# A nanobody against a DNA polymerase beta domain protein

The nanobody covers a patch of a bacterial DNA polymerase beta domain protein where a helix and a beta strand present hydrophobic side chains, bordered by acidic and basic residues. All structures and binding outcomes here are computer predictions, and none has been measured.

Target sequence: MSVPTAPEAIPSLFAREVRKRLGAHLKELRLFGSRARGDARVNSDYDMLVIVDARSPEIRATILDIEVDLIARYGVLVTSLVRSEAEWEQRQGTPLALNIEREGRRL

Starting binder: QLQLVESGGGLVQAGGSLRLSCTASGSISQAGWFRQGPGKEREFVAYIVIPRGETYYADSVKGRFTISRDNAKNTLYLQMNSLKSEDTAVYYCAARYIIGDEPSHVWGKGTRVTVSS

In silico complex, binder last:
């Protein structure tokens, strides 16, 4: 089945691969930073929030492989902040969490 | 704020070698090299992930370029061998810094590499 519209954007490719590889471990994905705010330049980094049920070395390694594949294929920097649900709950109210809640885009 | 300074660029004959350095003002966890040739978009060259030490290379440089780092000096290297005219570009390092939980990469100002035939 072909894509019926324009080629996929970097955040959509990241989200699809993360959902595929993490399955039920994945709880939420958001884009944040300048790409989410709409003030990104062409070469701006992509900042991703990845919320999982529990962090593990395997989950982190999987996400890193996805990040590096996108970096290698598209020449842009992709960086993810990986948190468990509990860790993210504990971070509510911090400046970063407030910015992501205000400006982030669910993927 | 993390600052990155590239050095080691210059004029080199095709088939020659250069080693680029990128010195960081603080600790880095992930870092890589990118380049932009005349009239071209910036492209990926090489990337290294710490602490695992895994390395990744663009197909166009595999077997010719080697990325490495010296943790004691906060320095990233790119050894470039068997240089071709197509390798002519401004080379940039980019590194992820870890201060608090905020993810970000910082870019250097670049170092110019010119490969003459």
């Amino acid at each position: 089945m072909s894509v019926p519209t324009a080629p996929e954007a970097i955040p959509s490719l990241f989200a699809r691969e993360v959902r595929k590889r993490l399955g039920a471990h994945l709880k939420e994905l958001r884009l944040f930073g300048s790409r989410a705010r709409g003030d990104a330049r062409v070469n701006s980094d992509y900042d991703m929030l990845v919320i999982v049920d529990a962090r593990s070395p395997e989950i982190r390694a999987t996400i890193l492989d996805i990040e590096v594949d996108l970096i290698a294929r598209y020449g842009v920097l992709v960086t993810s902040l990986v948190r468990s649900e509990a860790e993210w709950e504990q971070r509510q109210g911090t400046p970063l969490a407030l910015n992501i809640e205000r400006e982030g885009r669910r993927l | 704020q993390l600052q990155l300074v590239e050095s080691g660029g210059g004029l080199v004959q095709a088939g020659g070698s250069l080693r680029l350095s990128c010195t960081a003002s603080g600790s880095i966890s992930q870092a890589g090299w990118f380049r932009q040739g005349p009239g071209k978009e910036r492209e990926f060259v090489a990337y290294i992930v710490i602490p695992r030490g895994e390395t990744y290379y663009a197909d166009s440089v595999k077997g010719r370029f080697t990325i490495s780092r010296d943790n004691a000096k906060n320095t990233l290297y790119l050894q470039m061998n068997s240089l071709k005219s197509e390798d002519t570009a401004v080379y940039y390092c980019a590194a992820r810094y870890i201060i608090g939980d905020e993810p970000s990469h910082v870019w250097g100002k670049g170092t110019r590499v010119t490969v003459s035939s």

Numbering is sequential along each chain and follows no antibody scheme. Each variant is built on, and compared with, the best design so far, called the reference.

At the start, binder Phe34, Phe44, Tyr47, Val49 and Tyr56 cover the target helix at Leu64, Val68, Ile71 and Ala72. The binder's CDR3 loop lies along the target strand bearing Leu77 and Thr79.

## 1. V49I/P103A

Predicted binding after V49I/P103A is on par with that of the reference. Binder residue 49 moves its contact from target Leu64 to Val68. Ala103 gives up the proline's packing against target Phe32 and only grazes Thr79. Neither substitution is kept.

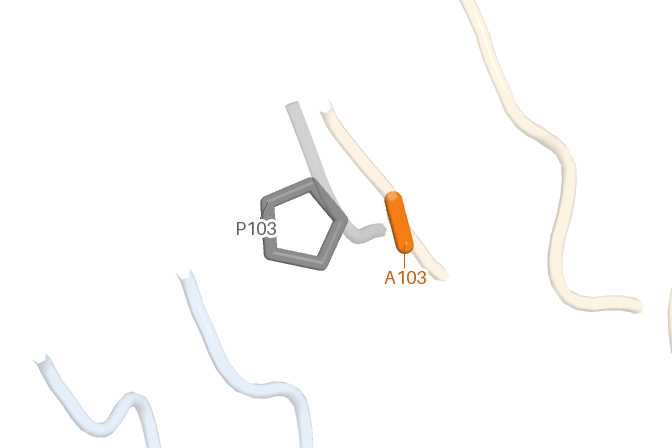
P103A, with the old binder laid onto the new pose and no target residue near enough to draw; close-ups show old side chains in gray, new ones in orange and target residues in blue. Each close-up shows one of several predicted models, with close polar atoms joined by dashes; a bond that most other predictions lack is treated as absent in the text.

## 2. D101T

The binder carrying D101T is predicted to underperform the reference and is dropped. Asp101 forms a salt bridge with target Arg83, whereas threonine rests on target Pro95 and hydrogen-bonds to Asn99. The bridge from binder Arg52 to target Asp65 also disappears. The neutral contacts apparently fail to replace the charge pairs.

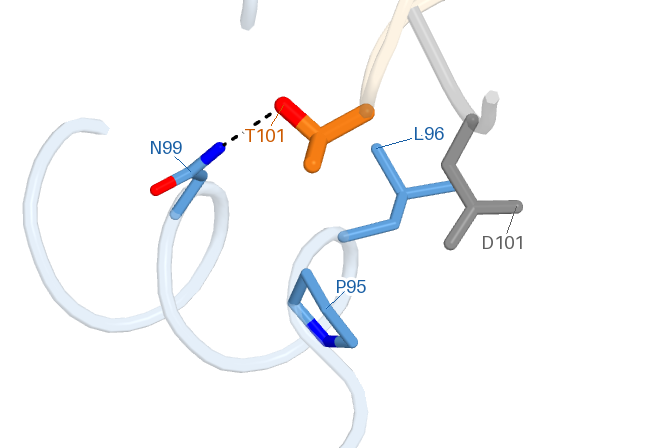
D101T near target Pro95, Leu96 and Asn99, with the old binder laid onto the new pose.

## 3. Q30K/P103N

With Q30K/P103N in place, modelled binding is about the same, and the reference stands. Lys30 gains a salt bridge to target Glu67 and lies against Leu64, while Asn103 loses the contact with target Phe32. Gains and losses may cancel.

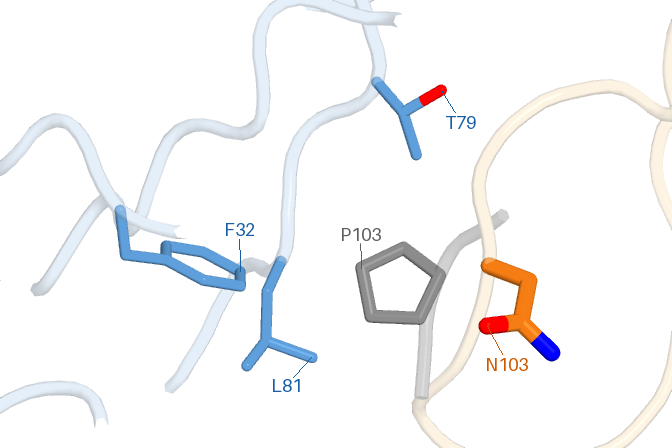
P103N beside target Phe32, Thr79 and Leu81.

## 4. V49L

Should the binder carry V49L, its affinity is expected to hold steady. Like isoleucine, leucine meets target Val68 instead of Leu64, suggesting that several aliphatic side chains suit this helix face. Val49 stays.

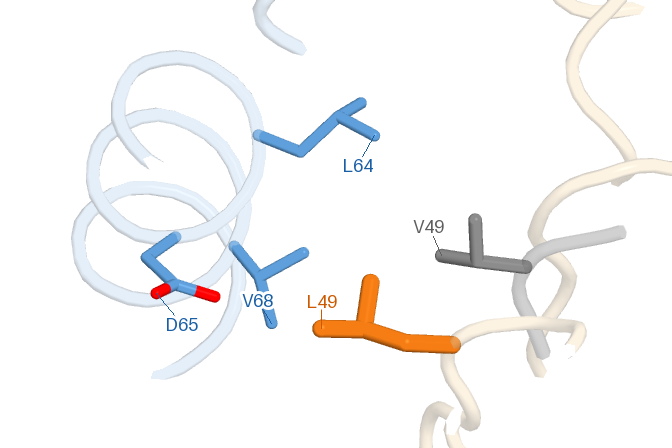
V49L beside target Leu64, Asp65 and Val68.

## 5. R96T/E102R

The binder with R96T/E102R is a stronger predicted hit than the reference. Thr96 gives up the arginine's hydrogen bond to the backbone of target Ser80, but touches Leu77 as well as Thr79. Residue 102 only brushes target Leu96, before and after. Binder Ala94, Asp101 and His105 gain packing against target Leu77, Arg91 and Asp45, respectively.

A shorter residue 96 may let the loop settle closer, though the two substitutions are not tested apart. Both enter the new reference.

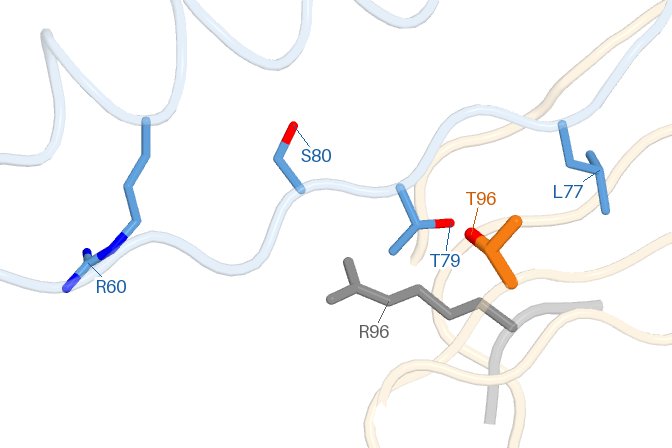
R96T with target Arg60, Leu77, Thr79 and Ser80.

## 6. Q30K/A95M

After Q30K/A95M, computed binding is level with that of the reference, which is retained. Lys30 again pairs with target Glu67, and Met95, like the alanine, hardly reaches target Leu77. The added salt bridge may be too exposed to water to contribute much.

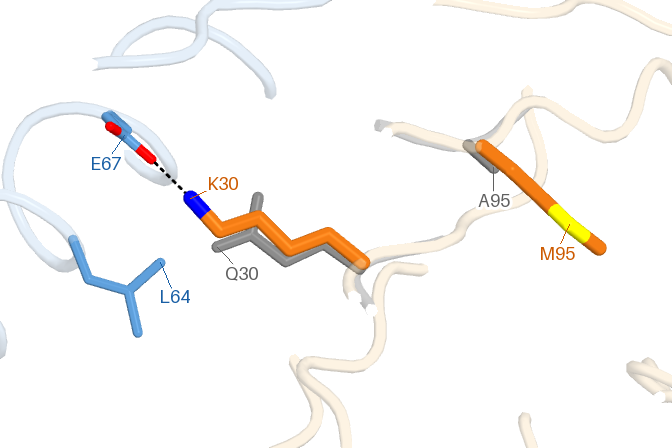
Q30K/A95M with target Leu64 and Glu67.

## 7. D101E/P103L/H105G

The variant carrying D101E/P103L/H105G matches the reference in predicted binding and is not adopted. Glu101 keeps the salt bridge to target Arg91 but loses the one to Arg83. Leu103 leaves target Phe32 and lies along Thr79, Ser80 and Leu81. Gly105 forfeits the histidine's packing and its hydrogen bonds to target Asp47 and Thr79, so these seem either dispensable or compensated.

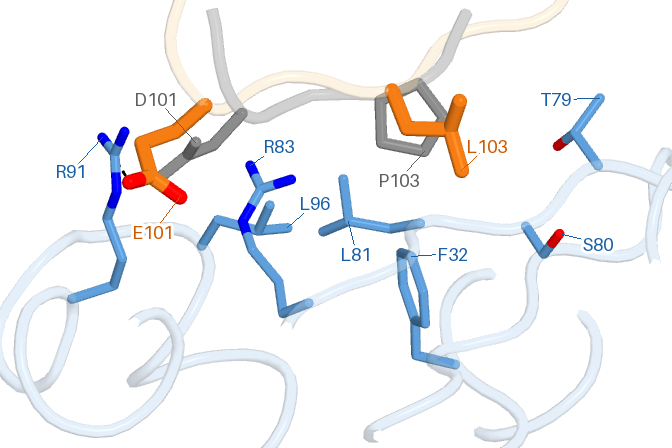
D101E/P103L with target Phe32, Thr79, Ser80, Leu81, Arg83 and Arg91.

## 8. R102Y

With R102Y in place, predicted binding is essentially unchanged. Tyrosine leans on target Leu96 and hydrogen-bonds to its backbone, where arginine makes only glancing contact. The contacts do not explain the lack of benefit, and Arg102 stays.

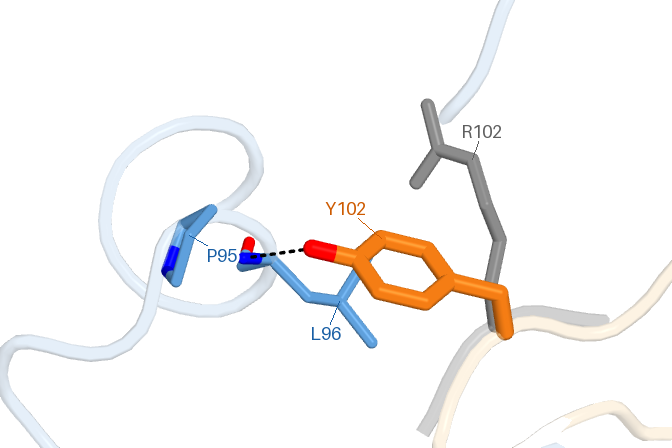
R102Y beside target Pro95 and Leu96.

## 9. A94K/D101E

If the binder carries A94K/D101E, its predicted affinity falls sharply, so neither substitution is kept. No reliable pose emerges from which to read new contacts. In the reference, Ala94 sits against target Leu77, a hydrophobic spot that probably suits a long, charged lysine poorly. Glu101 is tolerated in variant 7, which casts suspicion on Lys94 without isolating it.

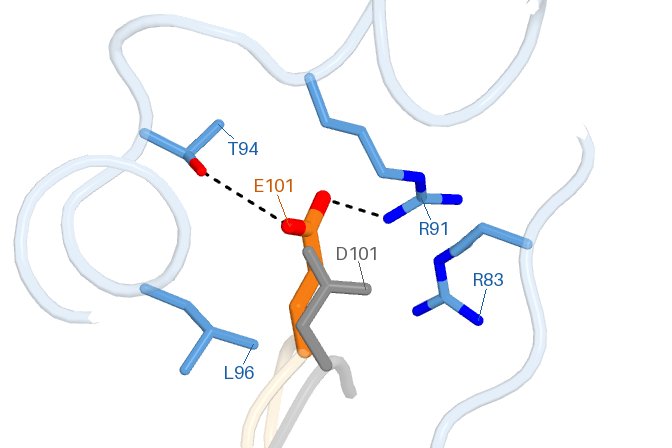
D101E with target Arg83, Arg91, Thr94 and Leu96.

## 10. Q30F/D101E

Q30F/D101E gives a weaker predicted hit than the reference and is set aside. Phe30 merely skims target Arg60, finding little surface for its ring. Glu101 bridges to target Arg91 but not Arg83, and binder Trp107 comes away from target Leu77. Either substitution could be responsible.

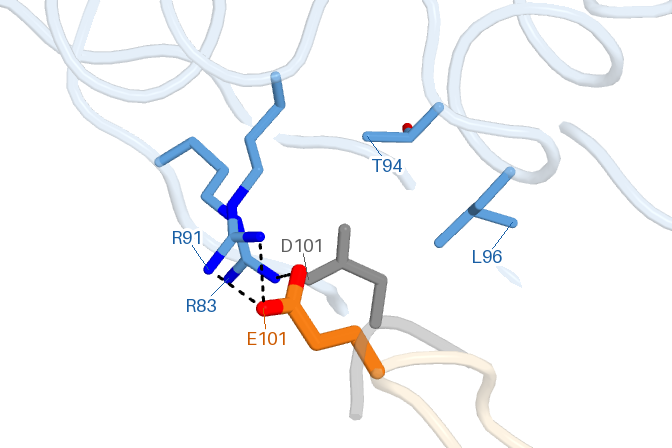
D101E near target Arg83, Arg91, Thr94 and Leu96.

## 11. Y56L/D101L/P103Y

Predicted binding after Y56L/D101L/P103Y is far worse, and the reference stands. The binder cannot be placed with confidence. The substitutions remove an aromatic ring from target Val68, an acid from target Arg83 and Arg91, and a rigid proline from target Phe32 and Thr79. Any of these losses could contribute.

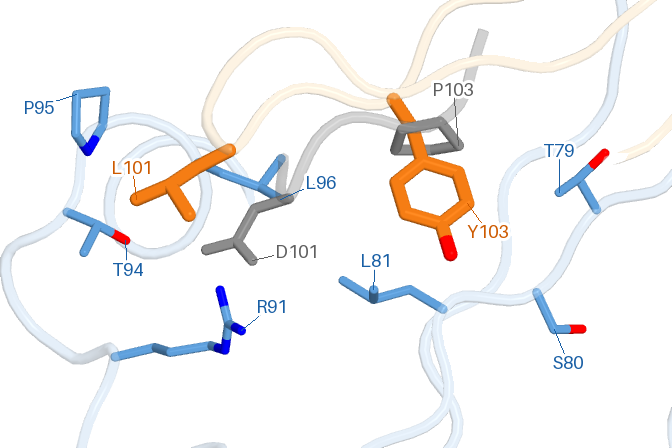
D101L/P103Y with target Thr79, Ser80, Leu81, Arg91 and Leu96.

## 12. Q30I/I98W/H105W

The binder carrying Q30I/I98W/H105W is predicted to underperform the reference by a wide margin and is discarded. Its pose is uncertain. In the reference, Gln30 and Ile98 make little or no contact, while His105 fits among target Asp45, Asp47, Leu77 and Thr79. Tryptophan may be too bulky there, although Trp98 could also disturb the loop.

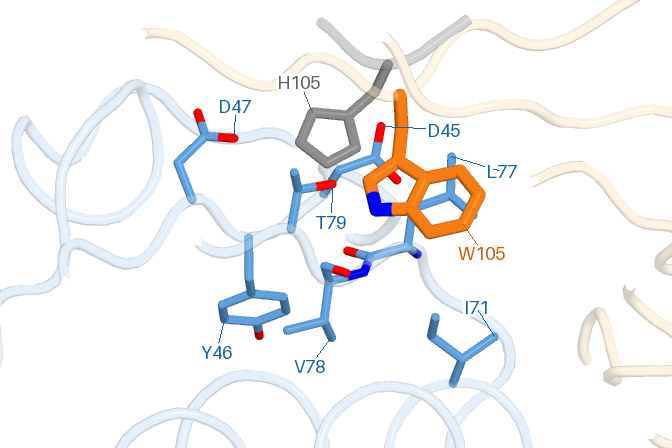
H105W among target Asp45, Asp47, Leu77 and Thr79, with the variant laid onto the earlier design's pose.

## 13. D101E/S104K

With D101E/S104K in place, modelled binding is stronger, and this variant becomes the reference. Lys104 forms a salt bridge to target Asp47, where serine has no lasting contact. Glu101 pairs with target Arg91 alone.

The pose shifts, so that binder Arg102 also bridges to target Asp47 and lies against Phe32, while the backbone of Pro103 hydrogen-bonds to target Thr79. Binder His105 loses its bond to Asp47. Positive charge facing this acidic patch plausibly helps, but S104K is not tested alone.

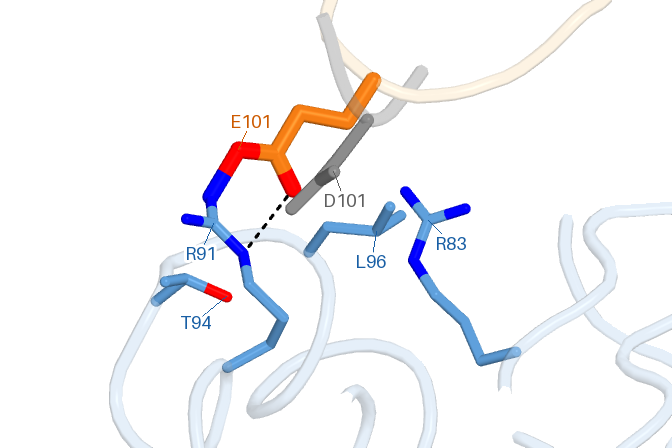
D101E alongside target Arg83, Arg91, Thr94 and Leu96.

## 14. Y47M/R52A/Y56I

Should the binder carry Y47M/R52A/Y56I, its affinity is expected to drop steeply. Met47 and Ile56 still touch target Val68, but residue 47 no longer reaches Ile71. Ala52 cannot make the salt bridge to target Asp65 that arginine forms in the current reference. The pose moves, and binder Arg102 loses target Phe32 and Asp47. Reduced aromatic cover of the helix is one likely factor. The variant is dropped.

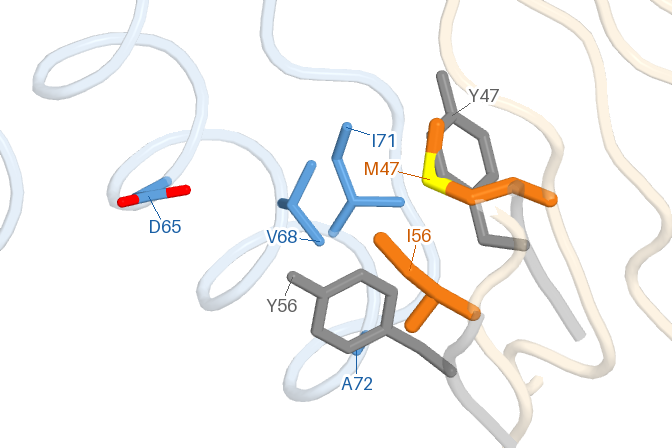
Y47M/Y56I against target Asp65, Val68, Ile71 and Ala72.

## 15. E54S/K104S/H105S

The binder with E54S/K104S/H105S is a weaker predicted hit and is not kept. Ser54 removes a negative charge from beside target Asp65, and Ser105 retains a hydrogen bond to target Asp45 without the histidine's packing. However, binder residues 102 and 104 both lose their salt bridges to target Asp47, which may outweigh any relief of repulsion.

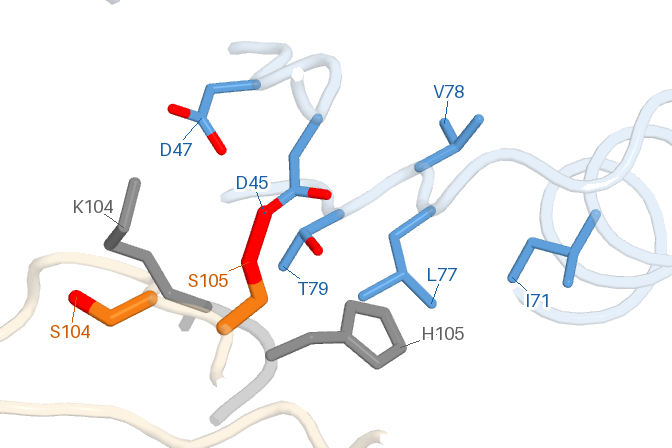
K104S/H105S with target Asp45, Asp47, Leu77 and Thr79.

## 16. Q30R/Y56G/P103Q

Computed binding after Q30R/Y56G/P103Q is much worse than that of the reference, which remains. There is no dependable pose to interpret. In the reference, Gln30 touches target Leu64, Tyr56 covers target Val68, and Pro103 lies on target Thr79 and Ser80. Disturbing the helix and strand contacts together may be too costly.

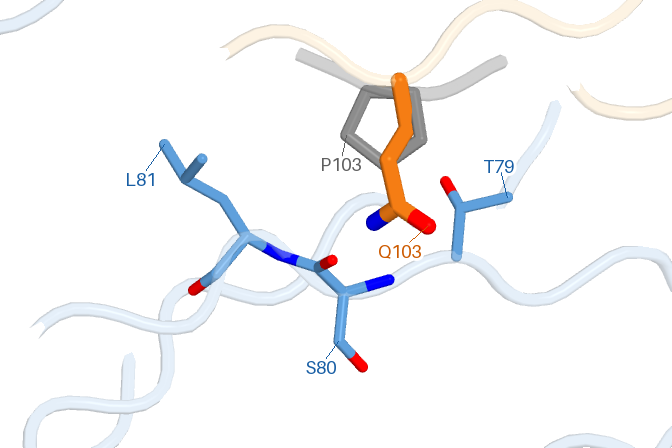
P103Q near target Thr79, Ser80 and Leu81, with the variant laid onto the earlier design's pose.

## 17. H105G

The binder carrying H105G is predicted to outperform the reference and replaces it. Glycine keeps the backbone hydrogen bond to target Asp45 while shedding the histidine's side-chain contacts. Binder Ala94 regains target Leu77, the Glu101 backbone bonds to target Arg83, and Lys104 switches from target Asp47 to Asp45.

Less bulk or more backbone freedom may help the loop seat itself. The same substitution brings no net gain in variant 7, so its value may depend on its neighbours.

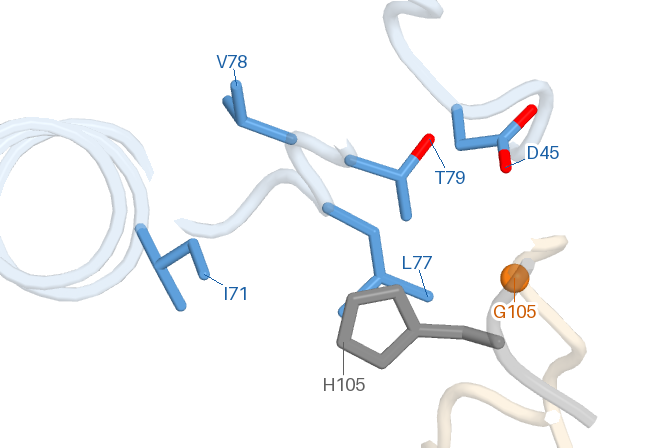
H105G with target Asp45, Ile71, Leu77, Val78 and Thr79.

## 18. A94I/E101Q

With A94I/E101Q in place, predicted binding is weaker, and the reference holds. Ile94 still contacts target Leu77. Gln101 keeps the backbone bond to target Arg83, but the salt bridge to Arg91 becomes a hydrogen bond. A cost for losing the charge would agree with variant 2, though added bulk at position 94 may share the blame.

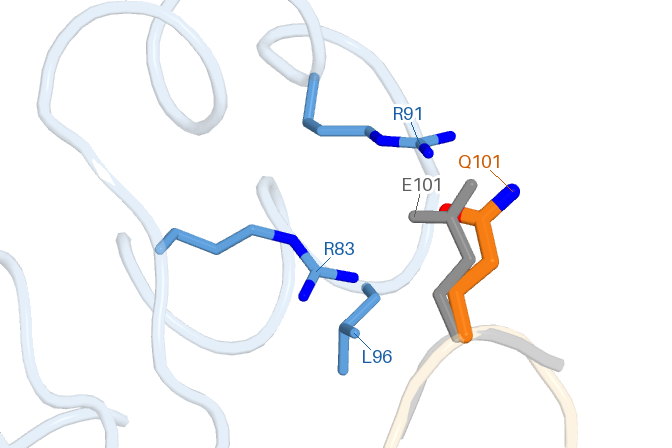
E101Q beside target Arg83, Arg91 and Leu96.

## 19. I50L/T96I/I99A

If the binder carries I50L/T96I/I99A, its predicted affinity rises, and all three substitutions are kept. Ile96 rests on target Thr79 as threonine does, offering a more hydrophobic surface. Binder residues 50 and 99 have no persistent target contact before or after, and Lys104 loses its bridge to target Asp45. The contacts do not explain the gain.

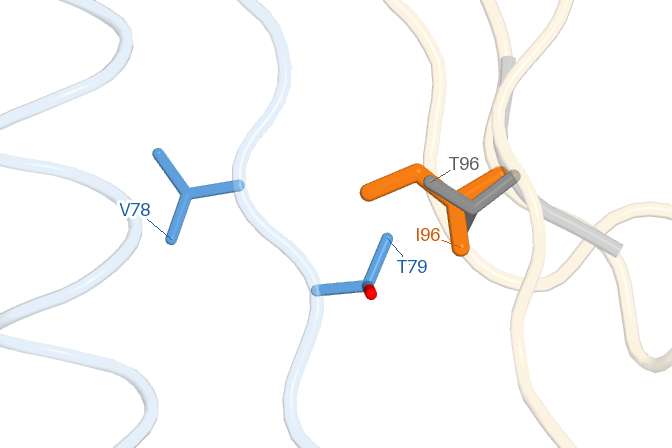
T96I beside target Val78 and Thr79.

## The final design

Variant 19 is the best design overall. It differs from the start by I50L/R96I/I99A/D101E/E102R/S104K/H105G and is predicted to bind far better, with a confidently modelled interface.

Final binder: QLQLVESGGGLVQAGGSLRLSCTASGSISQAGWFRQGPGKEREFVAYIVLPRGETYYADSVKGRFTISRDNAKNTLYLQMNSLKSEDTAVYYCAAIYIAGERPKGVWGKGTRVTVSS

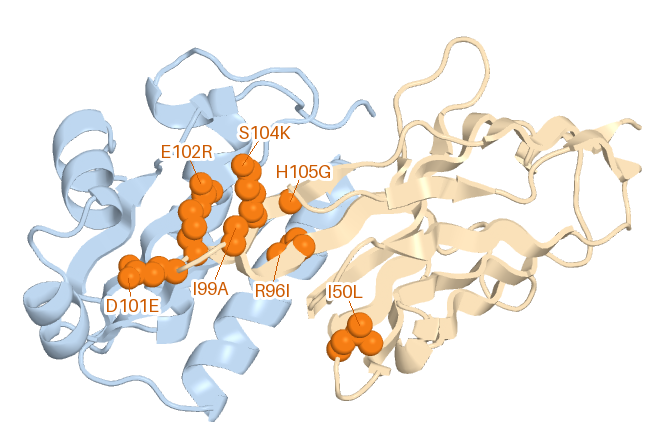
The final complex, with the target in pale blue, the binder in pale orange and side chains that differ from the start as orange spheres.

## What this target wants from a binder

Over the target helix, the predictions favor keeping aromatic cover: binder Phe34, Phe44, Tyr47 and Tyr56 against target Val68, Ile71 and Ala72. Every variant replacing Tyr56 fares far worse, though each has other substitutions too. Binder position 49 accepts valine, leucine or isoleucine.

Along the target strand, the favored design places Ala94 and Trp107 on target Leu77, and Ile96 and Pro103 on target Thr79. Glycine suits binder position 105 in this loop, where the backbone alone bonds to target Asp45.

At the charged borders, the predictions favor an acid at binder position 101, facing target Arg83 and Arg91, and basic residues at 102 and 104, near target Asp47 and Asp45. Of these two basic residues, only Arg102 retains a salt bridge in the final model.

The predictions argue against neutralizing position 101. On the weaker evidence of combined substitutions, they also disfavor stripping aromatics from the helix contact, enlarging Ala94 and placing tryptophan at 105. Extra contacts, such as binder Lys30 with target Glu67, do not necessarily improve predicted binding.